# Shaping an antibody Fv against a Nostoc tetratricopeptide repeat protein

A lone tryptophan, one residue from the end of the chain, marks the edge of a largely helical site on a tetratricopeptide repeat protein from an unclassified Nostoc. The binder is an antibody Fv. All structures and outcomes here come from computational prediction, not from experiment.

Target: MSYYRSGIASNPDNIQLYHQALTIKPDDEQIHLQLGNALVRQNRFDDAIATYQTALQFHPENFEIHLELAKTLEEWH

Starting design: VH: QVQLVQSGSELKKPGASVRISCKASGYTFTDYWMNWVRQAPGQGLEWMGWIDPEFGLTTYAQAFTGRFVFSLDTSVNTAYLQINSLEAGDTAVYYCARRLNKKTFGLAYWGQGTLVTVSS VL: QSALTQPPSASGSPGQSVTISCTGTSSDIGAYDFVSWYQQHPGSAPKLIIYEVSKRPSGVPDRFSGSKSGNTASLTVSGLQAEDEADYYCSSYDISTGLVFGGGTKLTVL

The predicted pose of the binder on its target:
Amino acid sequence: MSYYRSGIASNPDNIQLYHQALTIKPDDEQIHLQLGNALVRQNRFDDAIATYQTALQFHPENFEIHLELAKTLEEWH
Amino acid sequence: QVQLVQSGSELKKPGASVRISCKASGYTFTDYWMNWVRQAPGQGLEWMGWIDPEFGLTTYAQAFTGRFVFSLDTSVNTAYLQINSLEAGDTAVYYCARRLNKKTFGLAYWGQGTLVTVSS
Amino acid sequence: QSALTQPPSASGSPGQSVTISCTGTSSDIGAYDFVSWYQQHPGSAPKLIIYEVSKRPSGVPDRFSGSKSGNTASLTVSGLQAEDEADYYCSSYDISTGLVFGGGTKLTVL
Repeated sequence: MSYYRSGIASNPDNIQLYHQALTIKPDDEQIHLQLGNALVRQNRFDDAIATYQTALQFHPENFEIHLELAKTLEEWH
Repeated sequence: QVQLVQSGSELKKPGASVRISCKASGYTFTDYWMNWVRQAPGQGLEWMGWIDPEFGLTTYAQAFTGRFVFSLDTSVNTAYLQINSLEAGDTAVYYCARRLNKKTFGLAYWGQGTLVTVSS
Repeated sequence: QSALTQPPSASGSPGQSVTISCTGTSSDIGAYDFVSWYQQHPGSAPKLIIYEVSKRPSGVPDRFSGSKSGNTASLTVSGLQAEDEADYYCSSYDISTGLVFGGGTKLTVL
């Protein structure tokens, strides 16, 4: 896991690294947030919405994920 | 032309499992979420959730966070719904559905539906 | 979870207009413009007739129109025809729960 966190820190726009990390730990809050944020930076708003929604199943009380999802929904439209 | 073709009807006993397939054609399979929608006989539509085929990330509606499993085989452009430990209340038509485009939740493309009948 | 409330039935005569309501909350219909409407004939899959409150997919006649005010969306079917007899469902998006449907309205053409 720390290998993937290091790779992500060095390559924050490499979506494949997030996918690999989430196959190992599918409920990781930080990886979901960082993946969603990376997708937003790439203007992939619908993919970011799906990412944040999956994260909310694991962490329904996480206000940061809710906030980023709400901001993304507004930017999507 | 976007098409979603589902597997045929199923007759099952309580406690069994079933797997419904939804084969997609006419678009890039990994570009769009696949939604699953349930309709019990004579009743309304229920959103069950979606799966993102690029990442395999799943979102289940709260009522479907147990015995219902979405999966994919991207090599054959097919989404799957598996229902485990079938109950009589699982008797319904199950639809796969895809959004109109990448900027809406509106479901424009539907499979023909798969009737699952659970009888003791 | 949010439920969208629709009248269970509606009716009109050929050539008339009928409006079907869909009432949600400030967290779904009131929050965003993600309202869709579906038409379903017996034995068939639903058909998308309105998305994003008021937009029509290609091939849907302009006698189908949508709007919203506050927490309530409306579908208006003008110039009623016999083939408009069907079940109609609204849907929206709730940020906490995802997609939601209304309970459906059976439209009868008298």

Numbering is sequential along each chain rather than by an antibody scheme. Binder residues are marked VH or VL, and unmarked residues belong to the target. At the outset, VH faces I15, H19 and the stretch from R44 to Q57, while VL and CDR-H3 share the terminal region around L73 and W76. Each round alters the template, meaning the best design so far.

## 1. VL Y32W

With VL Y32W, computed binding goes up. The CDR-L1 tyrosine rests against L73, whereas tryptophan also covers A70 and E74, so the larger ring probably buries more of this helix. VH F55 also gains contact with D47, and VL I95 with H66. The change enters the template.

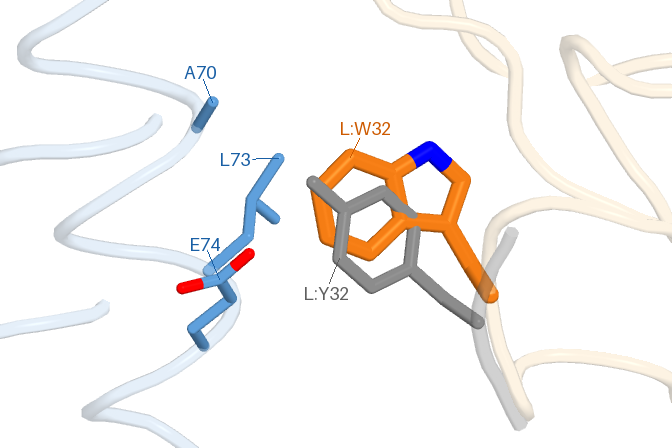
VL Y32W beside A70, L73 and E74, with the old side chain gray, the new one orange and target residues blue. In every panel, a dashed line is a polar contact in that particular model; the text counts only contacts that most of the models share.

## 2. VH L57I + VL G98L

Combining VH L57I + VL G98L sends computed binding down. In CDR-H2, position 57 trades T51 for T54, and the new CDR-L3 leucine reaches Q53, which glycine does not. VH W50 loses its own contact with Q53, hinting at crowding, while VH W33 and VH F55 slip from I49 and D47. Neither change is kept.

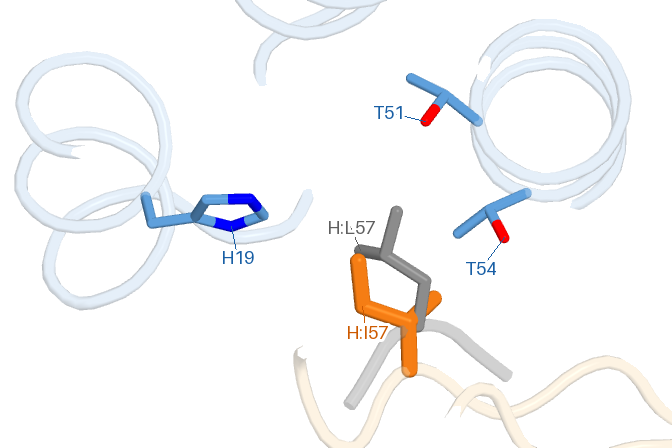
VH L57I with target residues H19, T51 and T54.

## 3. VH F55K + VH L57V + VH K103D

Under VH F55K + VH L57V + VH K103D, computed binding goes down sharply, and no reliable complex emerges. In the template, VH F55 lies against I15, H19 and D47, VH L57 meets T51, and VH K103 makes a backbone hydrogen bond with H77. Lost nonpolar surface or the charge reversal could be responsible. The template stands.

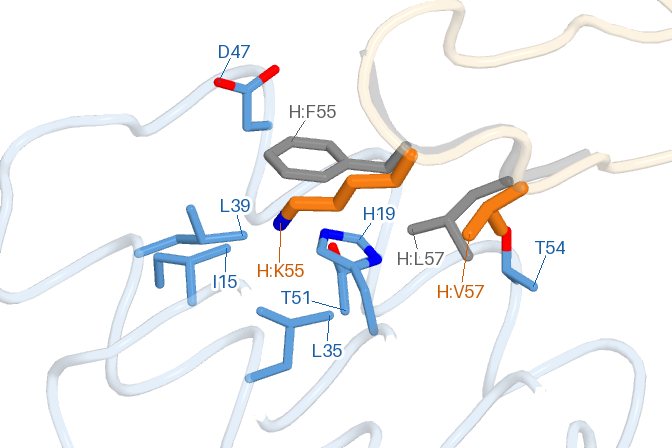
VH F55K + VH L57V laid onto the template's pose, near I15, H19, D47 and T51.

## 4. VH K103G

After VH K103G alone, computed binding goes down steeply, leaving the docking uncertain. Glycine could in principle preserve the backbone hydrogen bond with H77, so its flexibility may instead be unsettling CDR-H3. Lysine stays.

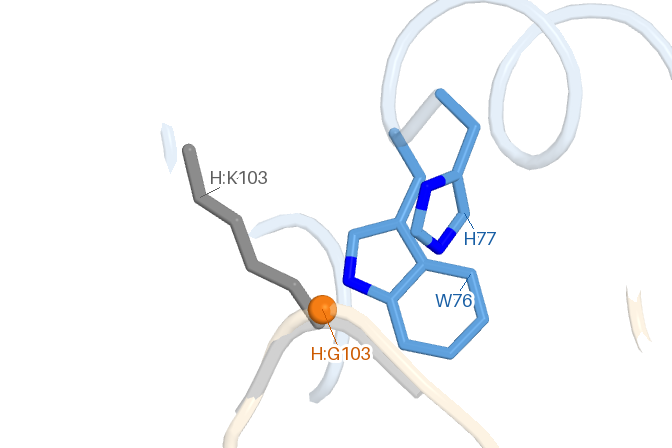
VH K103G laid onto the template's pose, beside W76 and H77.

## 5. VH L57F

VH L57F leaves computed binding about level. Leucine touches T51, while phenylalanine extends to L22, H32, L35 and T54 as well. The contacts do not explain why this wider reach brings no gain, and the template retains leucine.

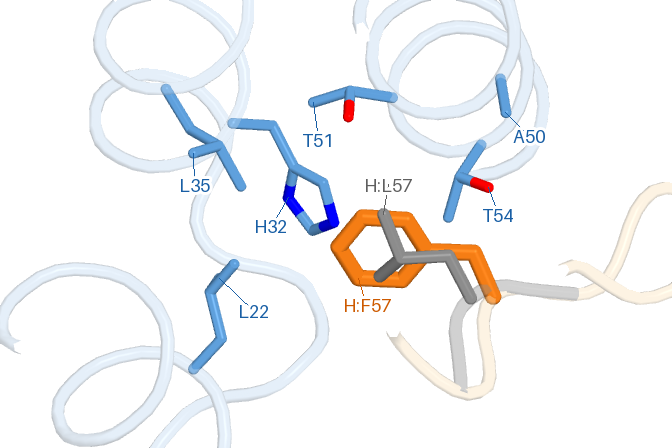
VH L57F among L22, H32, L35, T51 and T54.

## 6. VH E54M + VH F55D + VH T59K

For VH E54M + VH F55D + VH T59K, computed binding goes far down, and the Fv cannot be placed with confidence. These CDR-H2 changes remove the partner of R44 in a salt bridge, put an acid where a ring meets I15 and D47, and add a charge beside Q53 and Q57. Their effects cannot be separated, and all are discarded.

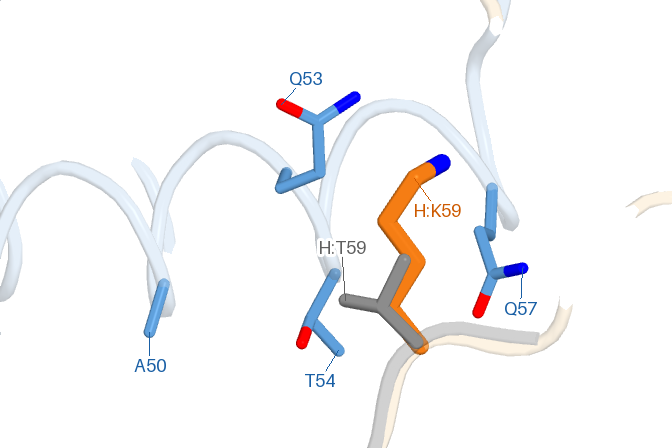
VH T59K laid onto the template's pose, near Q53, T54 and Q57.

## 7. VH T104L

When VH T104L is introduced, computed binding goes down heavily, with no trustworthy binding geometry. The threonine only grazes W76 and H77, so direct contacts explain little. It may support the shape of CDR-H3, and it remains in place.

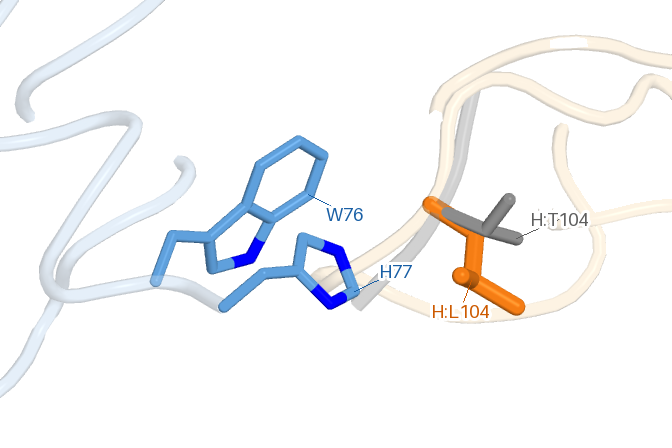
VH T104L laid onto the template's pose, next to W76 and H77.

## 8. VL E52T

With VL E52T, computed binding goes down by a wide margin. The CDR-L2 glutamate hydrogen-bonds to H77, which the shorter, neutral threonine appears unable to reach. VL D33 picks up a bond to H77, and distant VH contacts shift, suggesting that the whole Fv settles differently. Glutamate is retained.

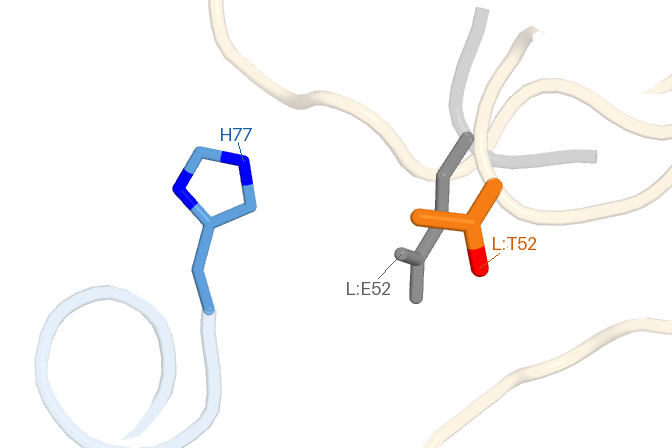
VL E52T beside H77.

## 9. VH D52H + VH T58I

Pairing VH D52H + VH T58I makes computed binding go up. The aspartate touches A50 but sits close to the like-charged D47, whereas histidine hydrogen-bonds to D47. Position 58 keeps its backbone bond with T54, and VH F55 and VL D33 gain contact with L39 and H77, respectively. Relief of repulsion is a plausible cause, although neither change is tested alone. Both join the template.

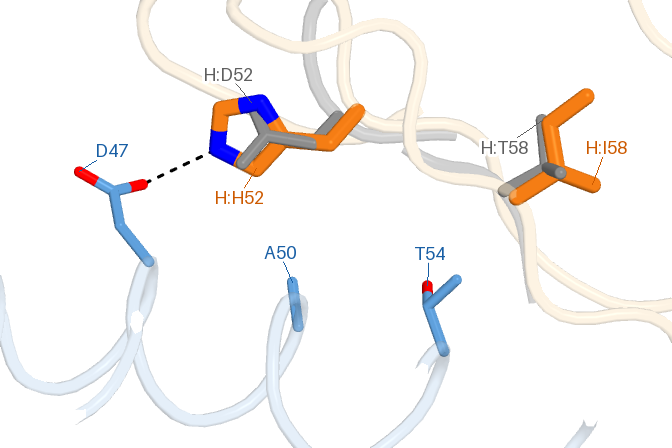
VH D52H + VH T58I with D47, A50 and T54.

## 10. VH L57H + VH R99I

Following VH L57H + VH R99I, computed binding goes down markedly. Histidine keeps the leucine's contacts with T51 and T54, though the neighbouring VH I58 loses its backbone bond to T54. In CDR-H3, isoleucine cannot replace the arginine's salt bridge with D46 and finds no lasting partner. That loss probably contributes, and the pair is dropped.

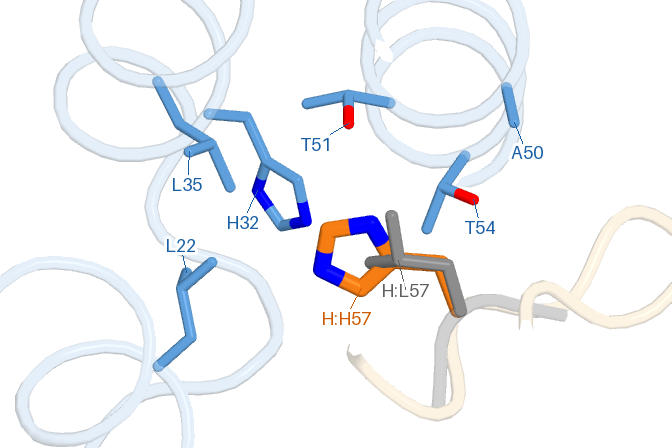
VH L57H near L22, L35, T51 and T54.

## 11. VH E54D + VH L57R + VH K103R

Given VH E54D + VH L57R + VH K103R, computed binding goes down. Aspartate preserves the salt bridge with R44, and position 103 remains at the fringe near W76. VH R57 leaves T51 and T54 to hydrogen-bond with H19, VH F55 loses I15 and L39, and VH K102 loses a salt bridge with D46. The new bond apparently fails to repay these losses, so the template holds.

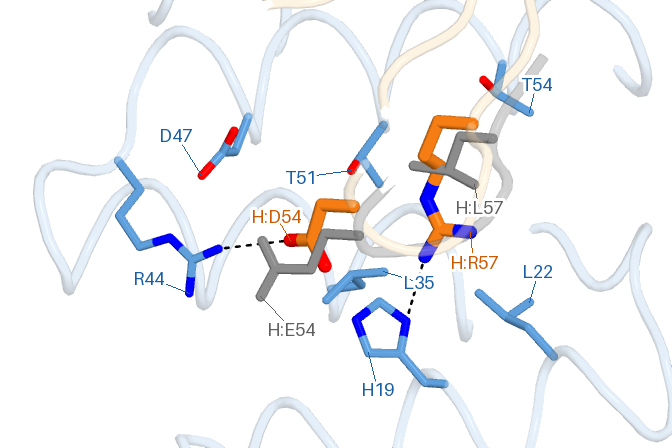
VH L57R + VH E54D with H19, R44, D47, T51 and T54.

## 12. VH W33F + VH K103P + VL F34Y

VH W33F + VH K103P + VL F34Y together make computed binding go down sharply. In CDR-H1, phenylalanine retains D46 and A50, adding I49 and a backbone bond with D46. Proline leans on W76, and VL Y34 adds a hydrogen bond to the L73 backbone. These gains do not explain the result, although VH R99 shifts toward W76, perhaps because proline distorts CDR-H3. None is carried forward.

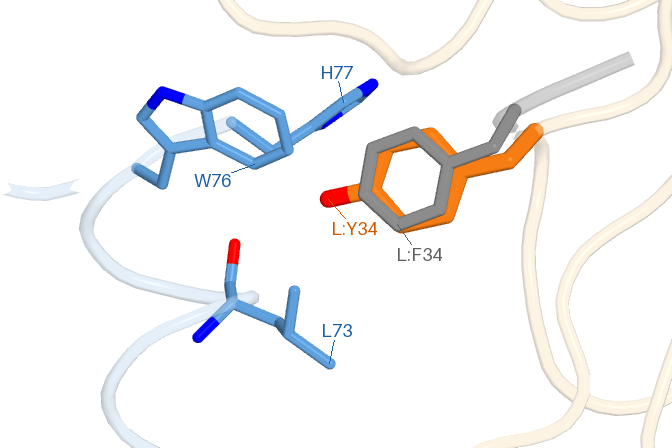
VL F34Y against L73, W76 and H77.

## 13. VH R99T

With VH R99T on its own, computed binding goes down. The arginine lies along D46 and forms a salt bridge with it, while threonine makes no stable contact. As in round 10, the result suggests that D46 favors a long, positive partner. Arginine stays.

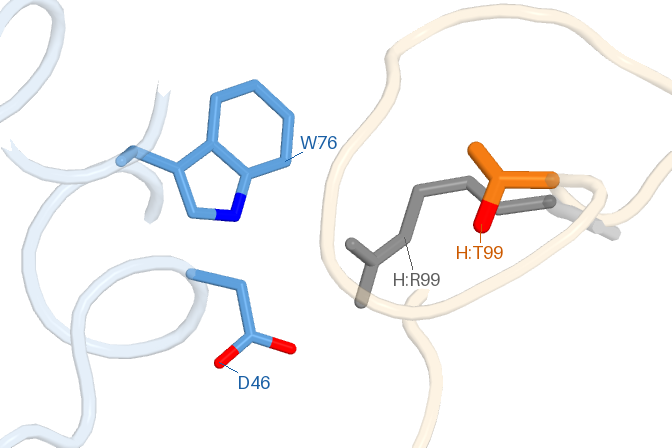
VH R99T near D46 and W76.

## 14. VH F55K

When VH F55K is tested alone, computed binding goes down. Phenylalanine nestles among I15, H19, L35 and L39, but lysine merely brushes H19 and T23, and the bridge from VH K102 to D46 disappears. This mostly nonpolar patch seems poorly suited to a charge, consistent with rounds 3 and 6. The ring is retained.

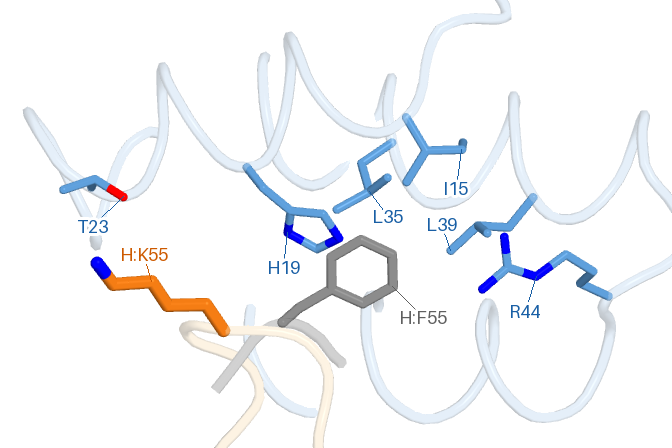
VH F55K with I15, H19, T23, L35 and L39.

## 15. VH L57F + VH T59Y + VL D94N

Under VH L57F + VH T59Y + VL D94N, computed binding goes up. VH F57 adds L22, H32 and L35 to the leucine's T51 and T54. VH Y59 spans Q53 and Q57, where threonine meets only Q53, and the backbone bond of VH I58 moves from T54 to Q57. VL position 94 has no persistent contact in either form. Since VH L57F is neutral in round 5, it may need its companions or the newer template. All three are adopted.

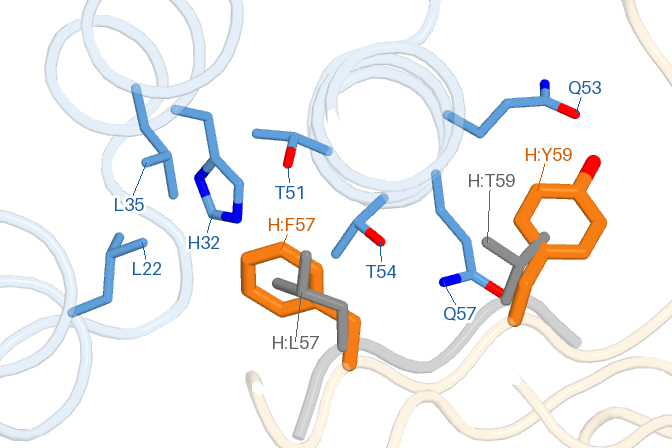
VH L57F + VH T59Y along L22, H32, L35, T51, Q53, T54 and Q57.

## 16. VH F57M + VH Y59F + VL I95K

After VH F57M + VH Y59F + VL I95K, computed binding goes far down, and no dependable complex is predicted. The changes remove the ring beside L22 and L35, strip a hydroxyl near Q53 and Q57, and put a charge where CDR-L3 meets H66, L69, A70 and L73. Burying lysine there is plausibly costly, but its effect is not isolated. The template is unchanged.

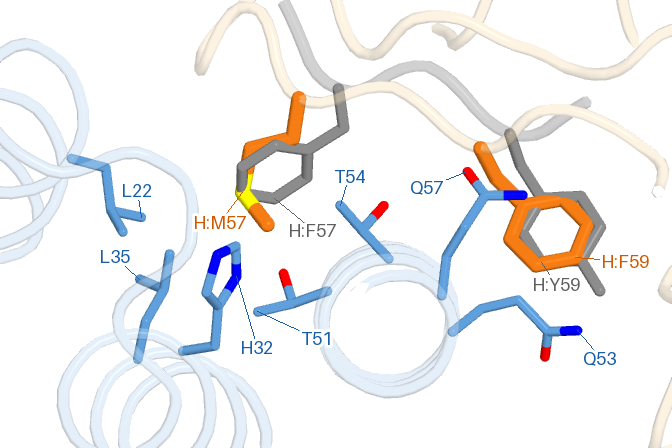
VH F57M + VH Y59F laid onto the template's pose, near L22, L35, Q53 and Q57.

## What the target asks of a binder

The best design comes from round 15 and carries VH D52H + VH L57F + VH T58I + VH T59Y + VL Y32W + VL D94N. Its computed binding is far above that of the start, and its interface is predicted with confidence.

Final design: VH: QVQLVQSGSELKKPGASVRISCKASGYTFTDYWMNWVRQAPGQGLEWMGWIHPEFGFIYYAQAFTGRFVFSLDTSVNTAYLQINSLEAGDTAVYYCARRLNKKTFGLAYWGQGTLVTVSS VL: QSALTQPPSASGSPGQSVTISCTGTSSDIGAWDFVSWYQQHPGSAPKLIIYEVSKRPSGVPDRFSGSKSGNTASLTVSGLQAEDEADYYCSSYNISTGLVFGGGTKLTVL

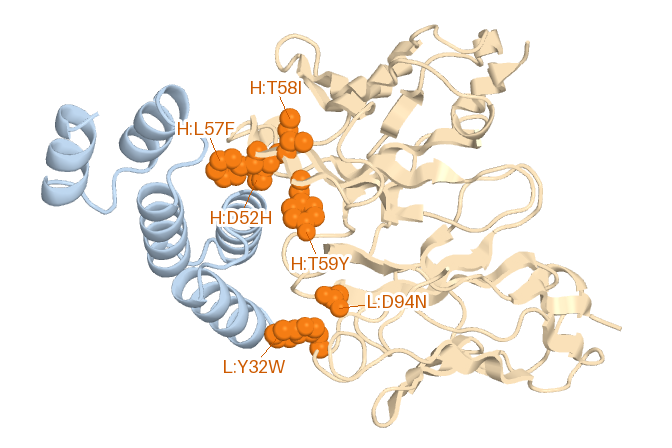
The final complex, with the target pale blue, the binder pale orange and side chains that differ from the start as orange spheres.

The predictions favor nonpolar coverage of two regions. Around I15, L22, L35 and L39, the rings of VH F55 and VH F57 provide it, with VH W50 and VH Y59 continuing toward Q53 and Q57. Along the helix from L69 to W76, it comes from VL W32, VL F34, VL Y93, VL I95 and VH F105, with tryptophan preferred to tyrosine at VL 32.

Between these regions, the predictions favor complementary polar groups: VH R99 and VH K102 for D46, an acid at VH 54 for R44, and probably histidine rather than aspartate at VH 52, facing D47. They also favor keeping VL E52, although its bond to H77 is absent from the final model. They disfavor charges in the nonpolar patches, loss of the arginine at VH 99, and disturbance of VH K103 or VH T104. Extra contacts alone do not ensure stronger predicted binding.